# Designing a minibinder for a cyanobacterial MpsC domain

The target is a Na+-translocating membrane potential-generating system MpsC domain-containing protein from Cyanophyceae, possibly just one domain of it. Its site spans the N terminus and neighbouring helices.

Target sequence: MITEDLLAREFTRIIRQYYPTVGELLDGCYVKVIVSFWGKPPKRIRYVGIYCSEEIMPHIKAEKEIFREIADNMGLMQVVFLNASRLLRDPKSTLKNADPRLWLELHFIAA

Starting binder, 63 residues: SVENMSREELIEAIEILKALIARQDDKIERIEGAGNEASSEDIELLFSLIRMLTLTKIVLRQQ

Predicted complex (target, then binder):
């Protein structure tokens, strides 16, 4: 079965193989493939979320064309960049209850 | 080897690889849409084709 975890690992593997300096930036990030349904009738889409700390966000965004190329080659619709430090600082966040694995992973990259 | 291919051959290879990926994606989607699990071999073929597409595009840009 092809899973979001398999897709996220393959995305990261391809970047490490062909763009090793960019891959080193990803070592400080959490990469997740997210499924959403859009339109009428609903069509499944999959996209890449790259969660990173505030410190490395500009460096990650500078490489956005590489991330978009690899996502496109994999049939993933887009790449979004998400600020892990801001997500963890939000006092109204429900992240811990809604997605406890993501909440935990963000602590490893933001600390 | 892809490093020895002409520019025109690389462009053709990219189009062939895109078509093979689309066909393999459709196969996996049909299997899983029918309630079955795609085999590890089917998934690895898809990923191998994507890696080949990525490499071929890199080589083309370097020319």
């Amino acid at each position: 079965m092809i899973t979001e975890d398999l897709l996220a690992r393959e995305f990261t593997r391809i970047i490490r193989q062909y763009y090793p300096t960019v891959g080193e930036l990803l070592d400080g990030c959490y990469v997740k493939v997210i499924v959403s349904f859009w339109g009428k009738p609903p069509k499944r889409i999959r996209y890449v979320g790259i969660y990173c700390s505030e410190e490395i966000m500009p460096h990650i965004k500078a490489e956005k064309e590489i991330f978009r190329e690899i996502a496109d080659n994999m049939g993933l619709m887009q790449v979004v960049f998400l600020n892990a430090s801001r997500l963890l600082r939000d006092p109204k966040s429900t992240l811990k209850n809604a997605d406890p694995r993501l909440w935990l992973e963000l602590h490893f990259i933001a600390a | 080897s892809v490093e020895n291919m002409s520019r025109e051959e690389l462009i053709e290879a990219i189009e062939i690889l895109k078509a093979l990926i689309a066909r393999q994606d459709d196969k996996i989607e049909r299997i899983e849409g029918a309630g079955n699990e795609a085999s590890s071999e089917d998934i690895e073929l898809l990923f191998s084709l994507i890696r080949m597409l990525t490499l071929t595009k890199i080589v083309l840009r370097q020319q």

The binder has two helices joined by a loop. All structures and binding effects here are computed estimates that experiments would need to confirm. Each variant makes swaps in the working design, the best binder so far, and is compared with it.

## The loop and the adjoining helices

Is E32V/T54W a gain or a loss for binding? Binder Glu32 touches target Met1 and hydrogen-bonds to Ile2's backbone. Binder Thr54 rests on target Ile14 and Tyr18 and hydrogen-bonds to Asn73.

Prediction: A large loss, with no reliable placement on the target. Valine cannot make glutamate's hydrogen bond, and tryptophan may crowd threonine's spot.

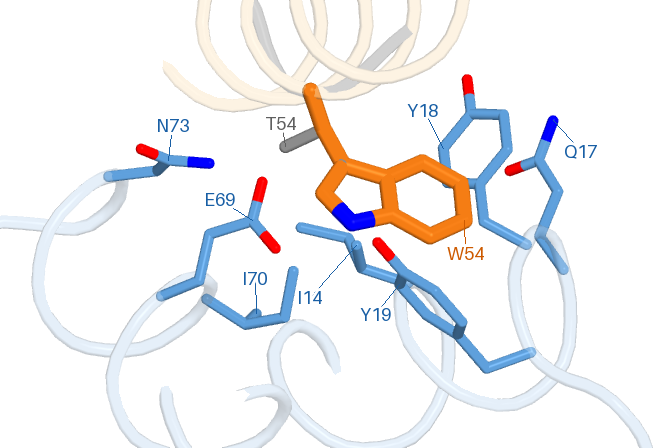
T54W, overlaid on the earlier pose near target Ile14, Tyr18 and Asn73, with the old side chain gray, the new orange and target residues blue. Dashes in these pictures mark polar contacts in a single prediction; the text follows the consensus of the predictions, so the two can differ.

What is the binding outcome of E37D/E41A? In the binder, loop residue Glu37 grazes target Met1, while Glu41 has no lasting contact.

Prediction: An improvement, and both swaps are kept. Asp37 settles against Met1, perhaps because the shorter side chain fits better. Ala41 stays off the interface but could stabilize helix 2.

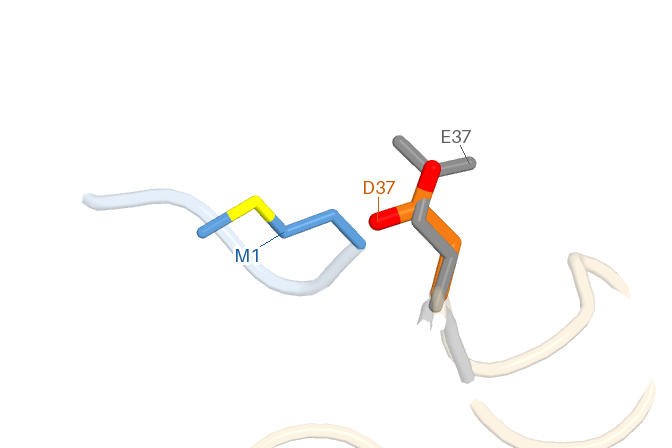
E37D beside target Met1.

True or false: I28V/F47Y strengthens binding. Binder Ile28 brushes target Ile2, and binder Phe47 lies against Ile2, Leu6, Leu7 and Glu10.

Prediction: False; binding gets far weaker, and the binder's position becomes uncertain. This largely oily patch may not tolerate tyrosine's hydroxyl, though the smaller Val28 could also matter.

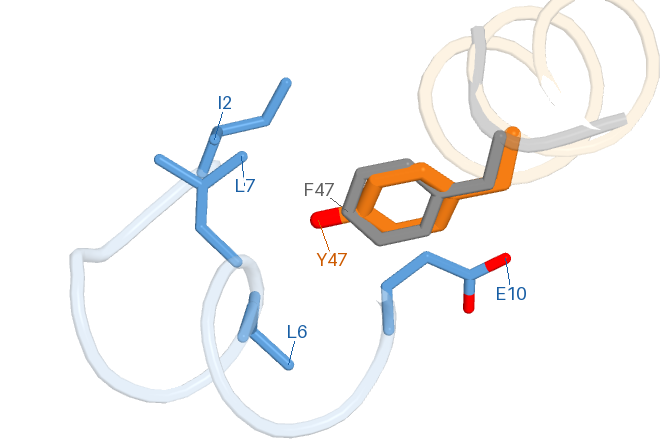
F47Y among target Ile2, Leu6, Leu7 and Glu10.

Would you call F47H/K57H a gain or a loss? Binder Phe47 covers that same patch, while binder Lys57 leans on target Asn73 and hydrogen-bonds to it.

Prediction: A large loss, again without a dependable binding mode. Histidine is probably too polar to replace phenylalanine, and may lack lysine's reach.

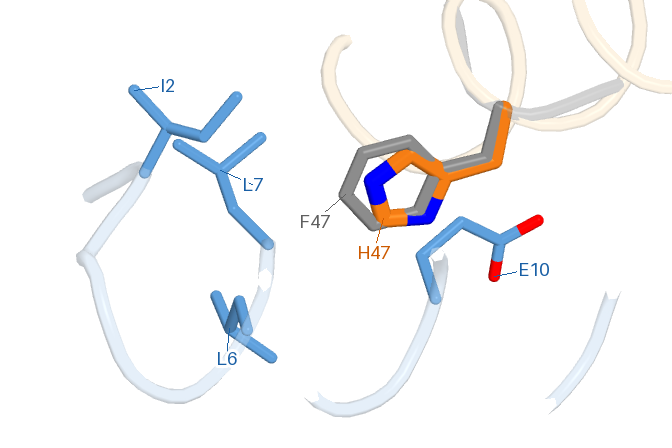
F47H, overlaid on the earlier pose near target Ile2, Leu6, Leu7 and Glu10.

How does D25S/A38S affect binding? Binder Asp25 has no regular partner on the target. Binder Ala38, in the loop, shares a backbone-to-backbone hydrogen bond with target Met1.

Prediction: An improvement, so both swaps carry forward. Ser38 keeps that bond, Ser25 stays clear of the target, and binder Asp37 no longer packs against Met1. These contacts do not explain the gain.

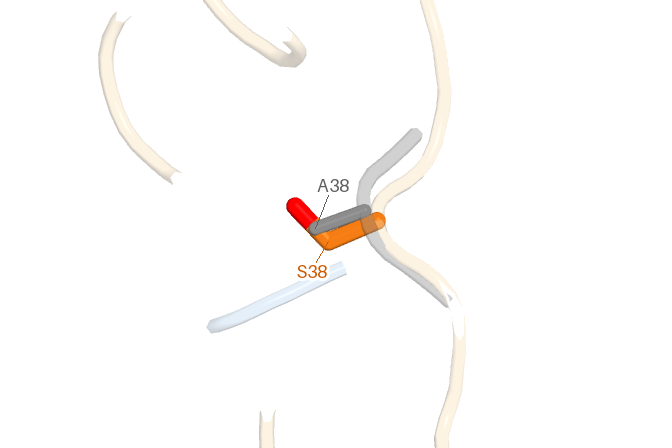
A38S, with no target residue near enough to draw.

## The helix ends

True or false: L46I/R61D tightens binding. Binder Leu46 skims target Ile2. Binder Arg61 hydrogen-bonds to target Tyr19 and forms a salt bridge with Glu69.

Prediction: False; binding weakens greatly, and no convincing complex emerges. Aspartate would put a negative charge near Glu69, a plausible cause, although Ile46 is not tested alone.

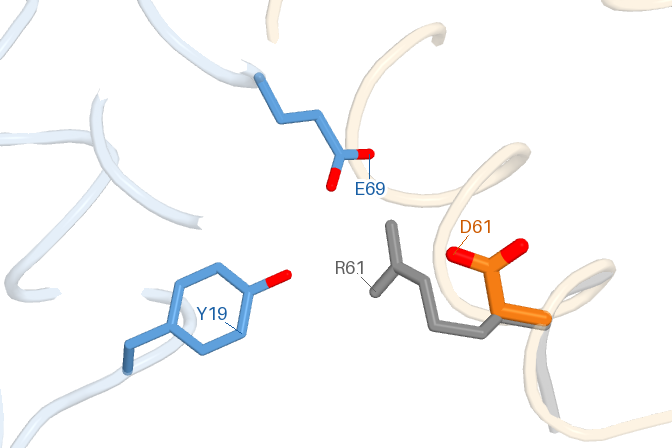
R61D near target Tyr19 and Glu69.

Is E32Y/L53Q a gain or a loss? Binder Glu32 holds target Met1 and the Ile2 backbone, while binder Leu53 sits against target Asn73.

Prediction: A large loss. Tyr32 touches Met1 but drops the bond to Ile2, and Gln53 hardly reaches Asn73. Binder Ser38 trades its backbone-to-backbone bond for another to Met1's backbone, while binder Ile43 and Phe47 lose Met1 and Ile2 respectively. The bulky ring may unsettle the target's N terminus.

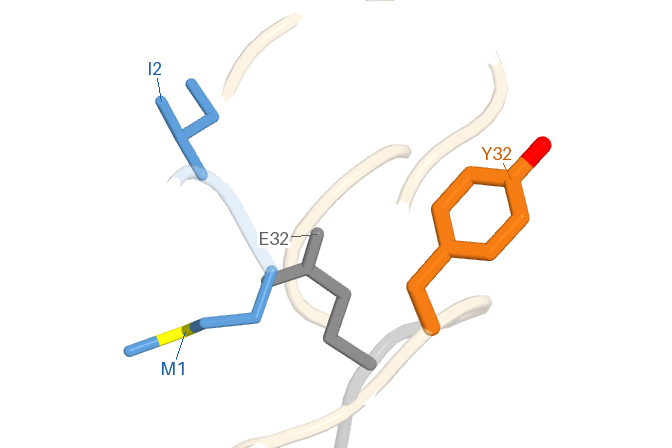
E32Y beside target Met1 and Ile2.

What happens to binding with E32V/I58T? Binder Glu32 engages target Met1 and Ile2, and binder Ile58 nestles against target Tyr18 and Tyr19.

Prediction: A large reduction, leaving the pose unresolved. Valine again cannot supply the hydrogen bond, and threonine offers the tyrosines less nonpolar surface. Either could be responsible.

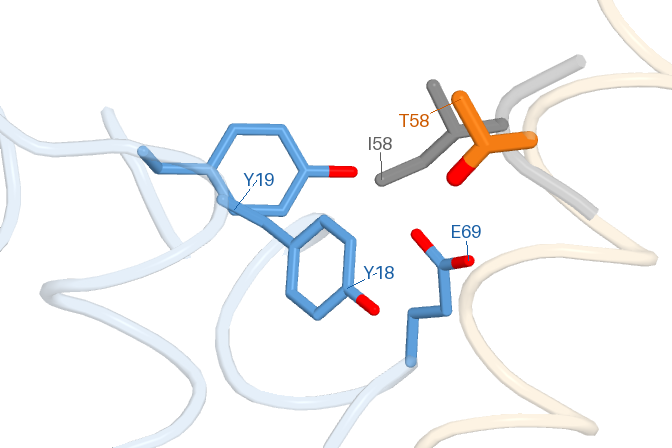
I58T near target Tyr18, Tyr19 and Glu69.

True or false: E12R/E32D strengthens binding. Binder Glu12 makes no persistent target contact, while binder Glu32 touches target Met1 and bonds to Ile2's backbone.

Prediction: True, binding improves greatly, and both swaps join the working design. Asp32 preserves both contacts, and binder Ser38 adds a hydrogen bond to Met1's backbone. The shorter acid may seat the N terminus more snugly, though Arg12, still off the interface, could help indirectly.

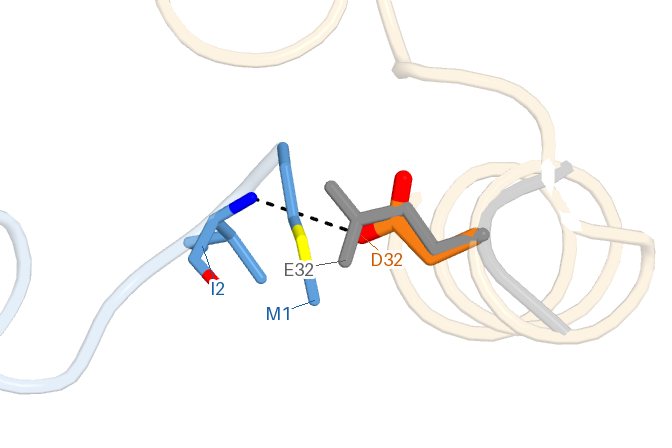
E32D beside target Met1 and Ile2.

## Charged contacts and the N-terminal patch

Do you expect a gain or a loss from S38Q/R51A? Binder Ser38 hydrogen-bonds to target Met1. Binder Arg51 forms a salt bridge with target Glu10, lies against Ile14 and the like-charged Arg13, and has a backbone hydrogen bond to Tyr18.

Prediction: A loss. Gln38 lets go of the target, and Ala51 retains only the Tyr18 bond. Binder Asp32 gains a bond to Met1's backbone, but binder Phe47 loses Ile2. The missing salt bridge and loop contacts probably outweigh any relief from repulsion.

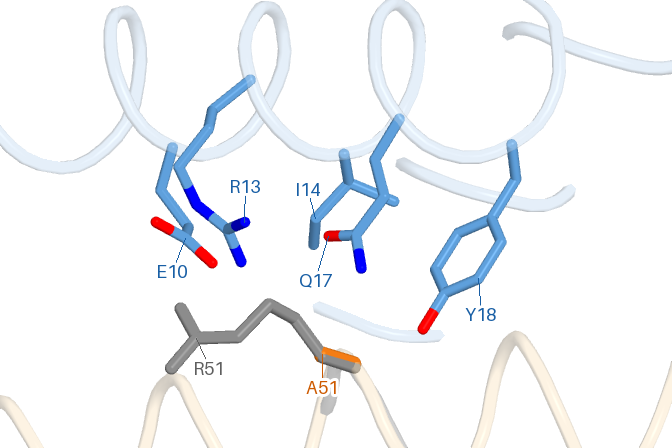
R51A near target Glu10, Arg13, Ile14 and Tyr18.

What is the binding outcome of E29P/L55V? Binder Glu29 forms salt bridges with target Arg44 and Arg46, and binder Leu55 rests on target Tyr18.

Prediction: A large reduction. Val55 still meets Tyr18, but Pro29 has no stable contact. Binder Asp32 loses Met1 and Ile2, and binder Ser38 loses its backbone-to-backbone bond. Besides removing the charge, proline may distort helix 1.

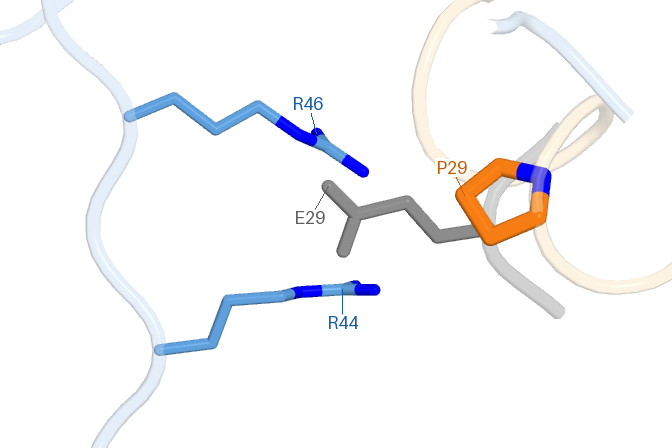
E29P near target Arg44 and Arg46.

True or false: S38E/I43L improves binding. Binder Ser38 bonds to target Met1's backbone, and binder Ile43 fits against Met1 and Ile2.

Prediction: False; binding gets weaker. Glu38 touches Met1 without the hydrogen bonds, Leu43 only brushes target Ile2 and Leu6, and binder Phe47 loses Ile2. This corner seems to prefer a small loop residue and isoleucine's shape.

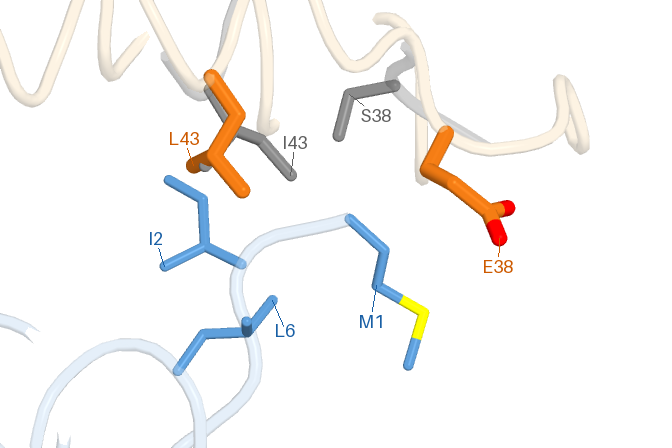
S38E/I43L around target Met1, Ile2 and Leu6.

## The face of helix 2

Is I50L/R61F a gain or a loss? Binder Ile50 lies on target Asn73 and Met74, while binder Arg61 pairs with target Tyr19 and Glu69.

Prediction: A large loss. Leu50 keeps both neighbours, but Phe61 finds no steady partner. At Asn73, binder Thr54's hydrogen bond and Lys57's packing also disappear. Arginine's polar contacts may be what holds this end in place.

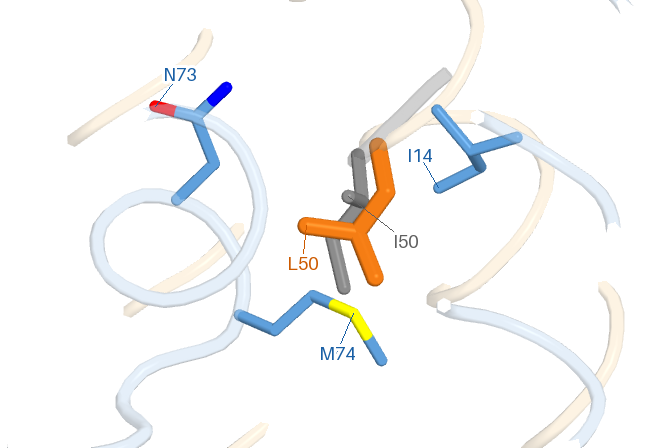
I50L near target Ile14, Asn73 and Met74.

How does binding fare with D32M/R51I? Binder Asp32 grips target Met1 and Ile2, and binder Arg51 contacts target Glu10, Arg13, Ile14 and Tyr18.

Prediction: A large reduction. Met32 touches only target Met1, and Ile51 lies on Ile14 and Tyr18 without the salt bridge. Binder Ser38 loses its Met1 bonds, and binder Leu46 replaces Ile43 against Ile2. Nonpolar packing apparently cannot make up for the lost polar contacts.

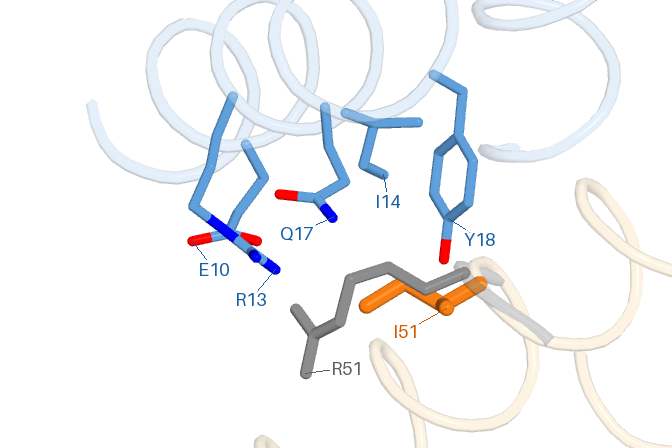
R51I near target Glu10, Arg13, Ile14 and Tyr18.

True or false: R51W/T54V strengthens binding. Binder Arg51 pairs with target Glu10 beside Arg13, Ile14 and Tyr18. Binder Thr54 touches Ile14 and Tyr18 and hydrogen-bonds to Asn73.

Prediction: False; binding gets much weaker. Trp51 hydrogen-bonds to Glu10 and spreads over target Arg13, Ile14, Gln17 and Tyr18. Val54 meets Ile14, Tyr18, Ile70 and Asn73. The broader packing likely fails to repay the lost salt bridge and Asn73 hydrogen bond.

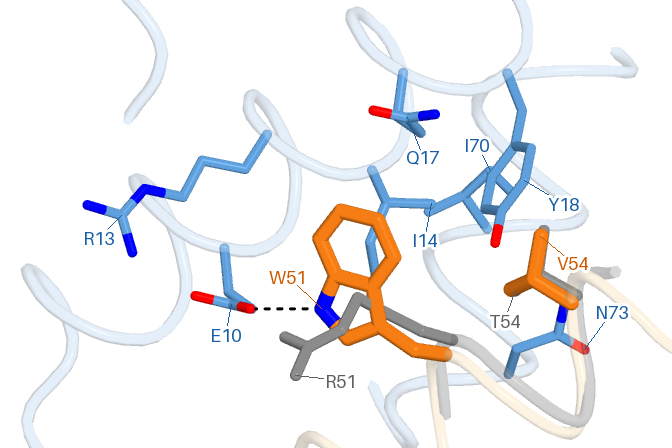
R51W/T54V among target Glu10, Ile14, Gln17, Tyr18, Ile70 and Asn73.

Would you judge I43L/F47I a gain or a loss? Binder Ile43 covers target Met1 and Ile2, and binder Phe47 spans Ile2, Leu6, Leu7 and Glu10.

Prediction: A loss. Leu43 touches Met1 and Leu6, while Ile47 reaches only Glu10. Binder Leu46 picks up Ile2 and binder Arg51 shifts from target Arg13 to bond with Gln17, but binder Asp32 and Ser38 each lose a hydrogen bond. Isoleucine seems too small to fill the ring's place.

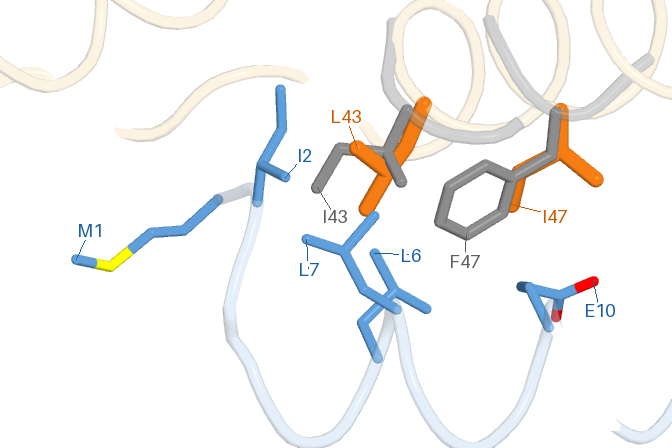
I43L/F47I around target Met1, Ile2, Leu6, Leu7 and Glu10.

## What this target wants

The best design carries E12R/D25S/E32D/E37D/A38S/E41A. It is predicted to bind far better than the start, with a confidently modelled interface.

Final binder: SVENMSREELIRAIEILKALIARQSDKIERIDGAGNDSSSADIELLFSLIRMLTLTKIVLRQQ

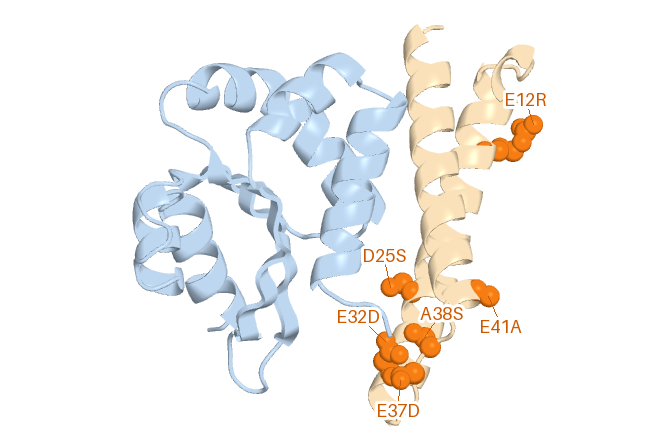
The final complex, with the target pale blue, the binder pale orange and side chains changed from the start as orange spheres.

Because swaps came in pairs, individual preferences are inferences. Around target Met1 and Ile2, the predictions favor a short acid at binder position 32, a small residue such as serine at 38, and isoleucine at 28 and 43. Binder Phe47 suits the oily patch at target Leu6 and Leu7.

They also favor complementary charges: binder Glu29 facing target Arg44 and Arg46, Arg51 facing Glu10, and Arg61 facing Glu69. Binder Thr54 and Lys57 supply hydrogen bonds to target Asn73, while binder Ile50, Leu53, Leu55 and Ile58 provide nonpolar packing along helix 2.

The predictions argue against proline at binder position 29, long side chains at 38, polar or smaller residues at 47, and trading the polar contacts at 32, 51, 54 or 61 for hydrophobic surface.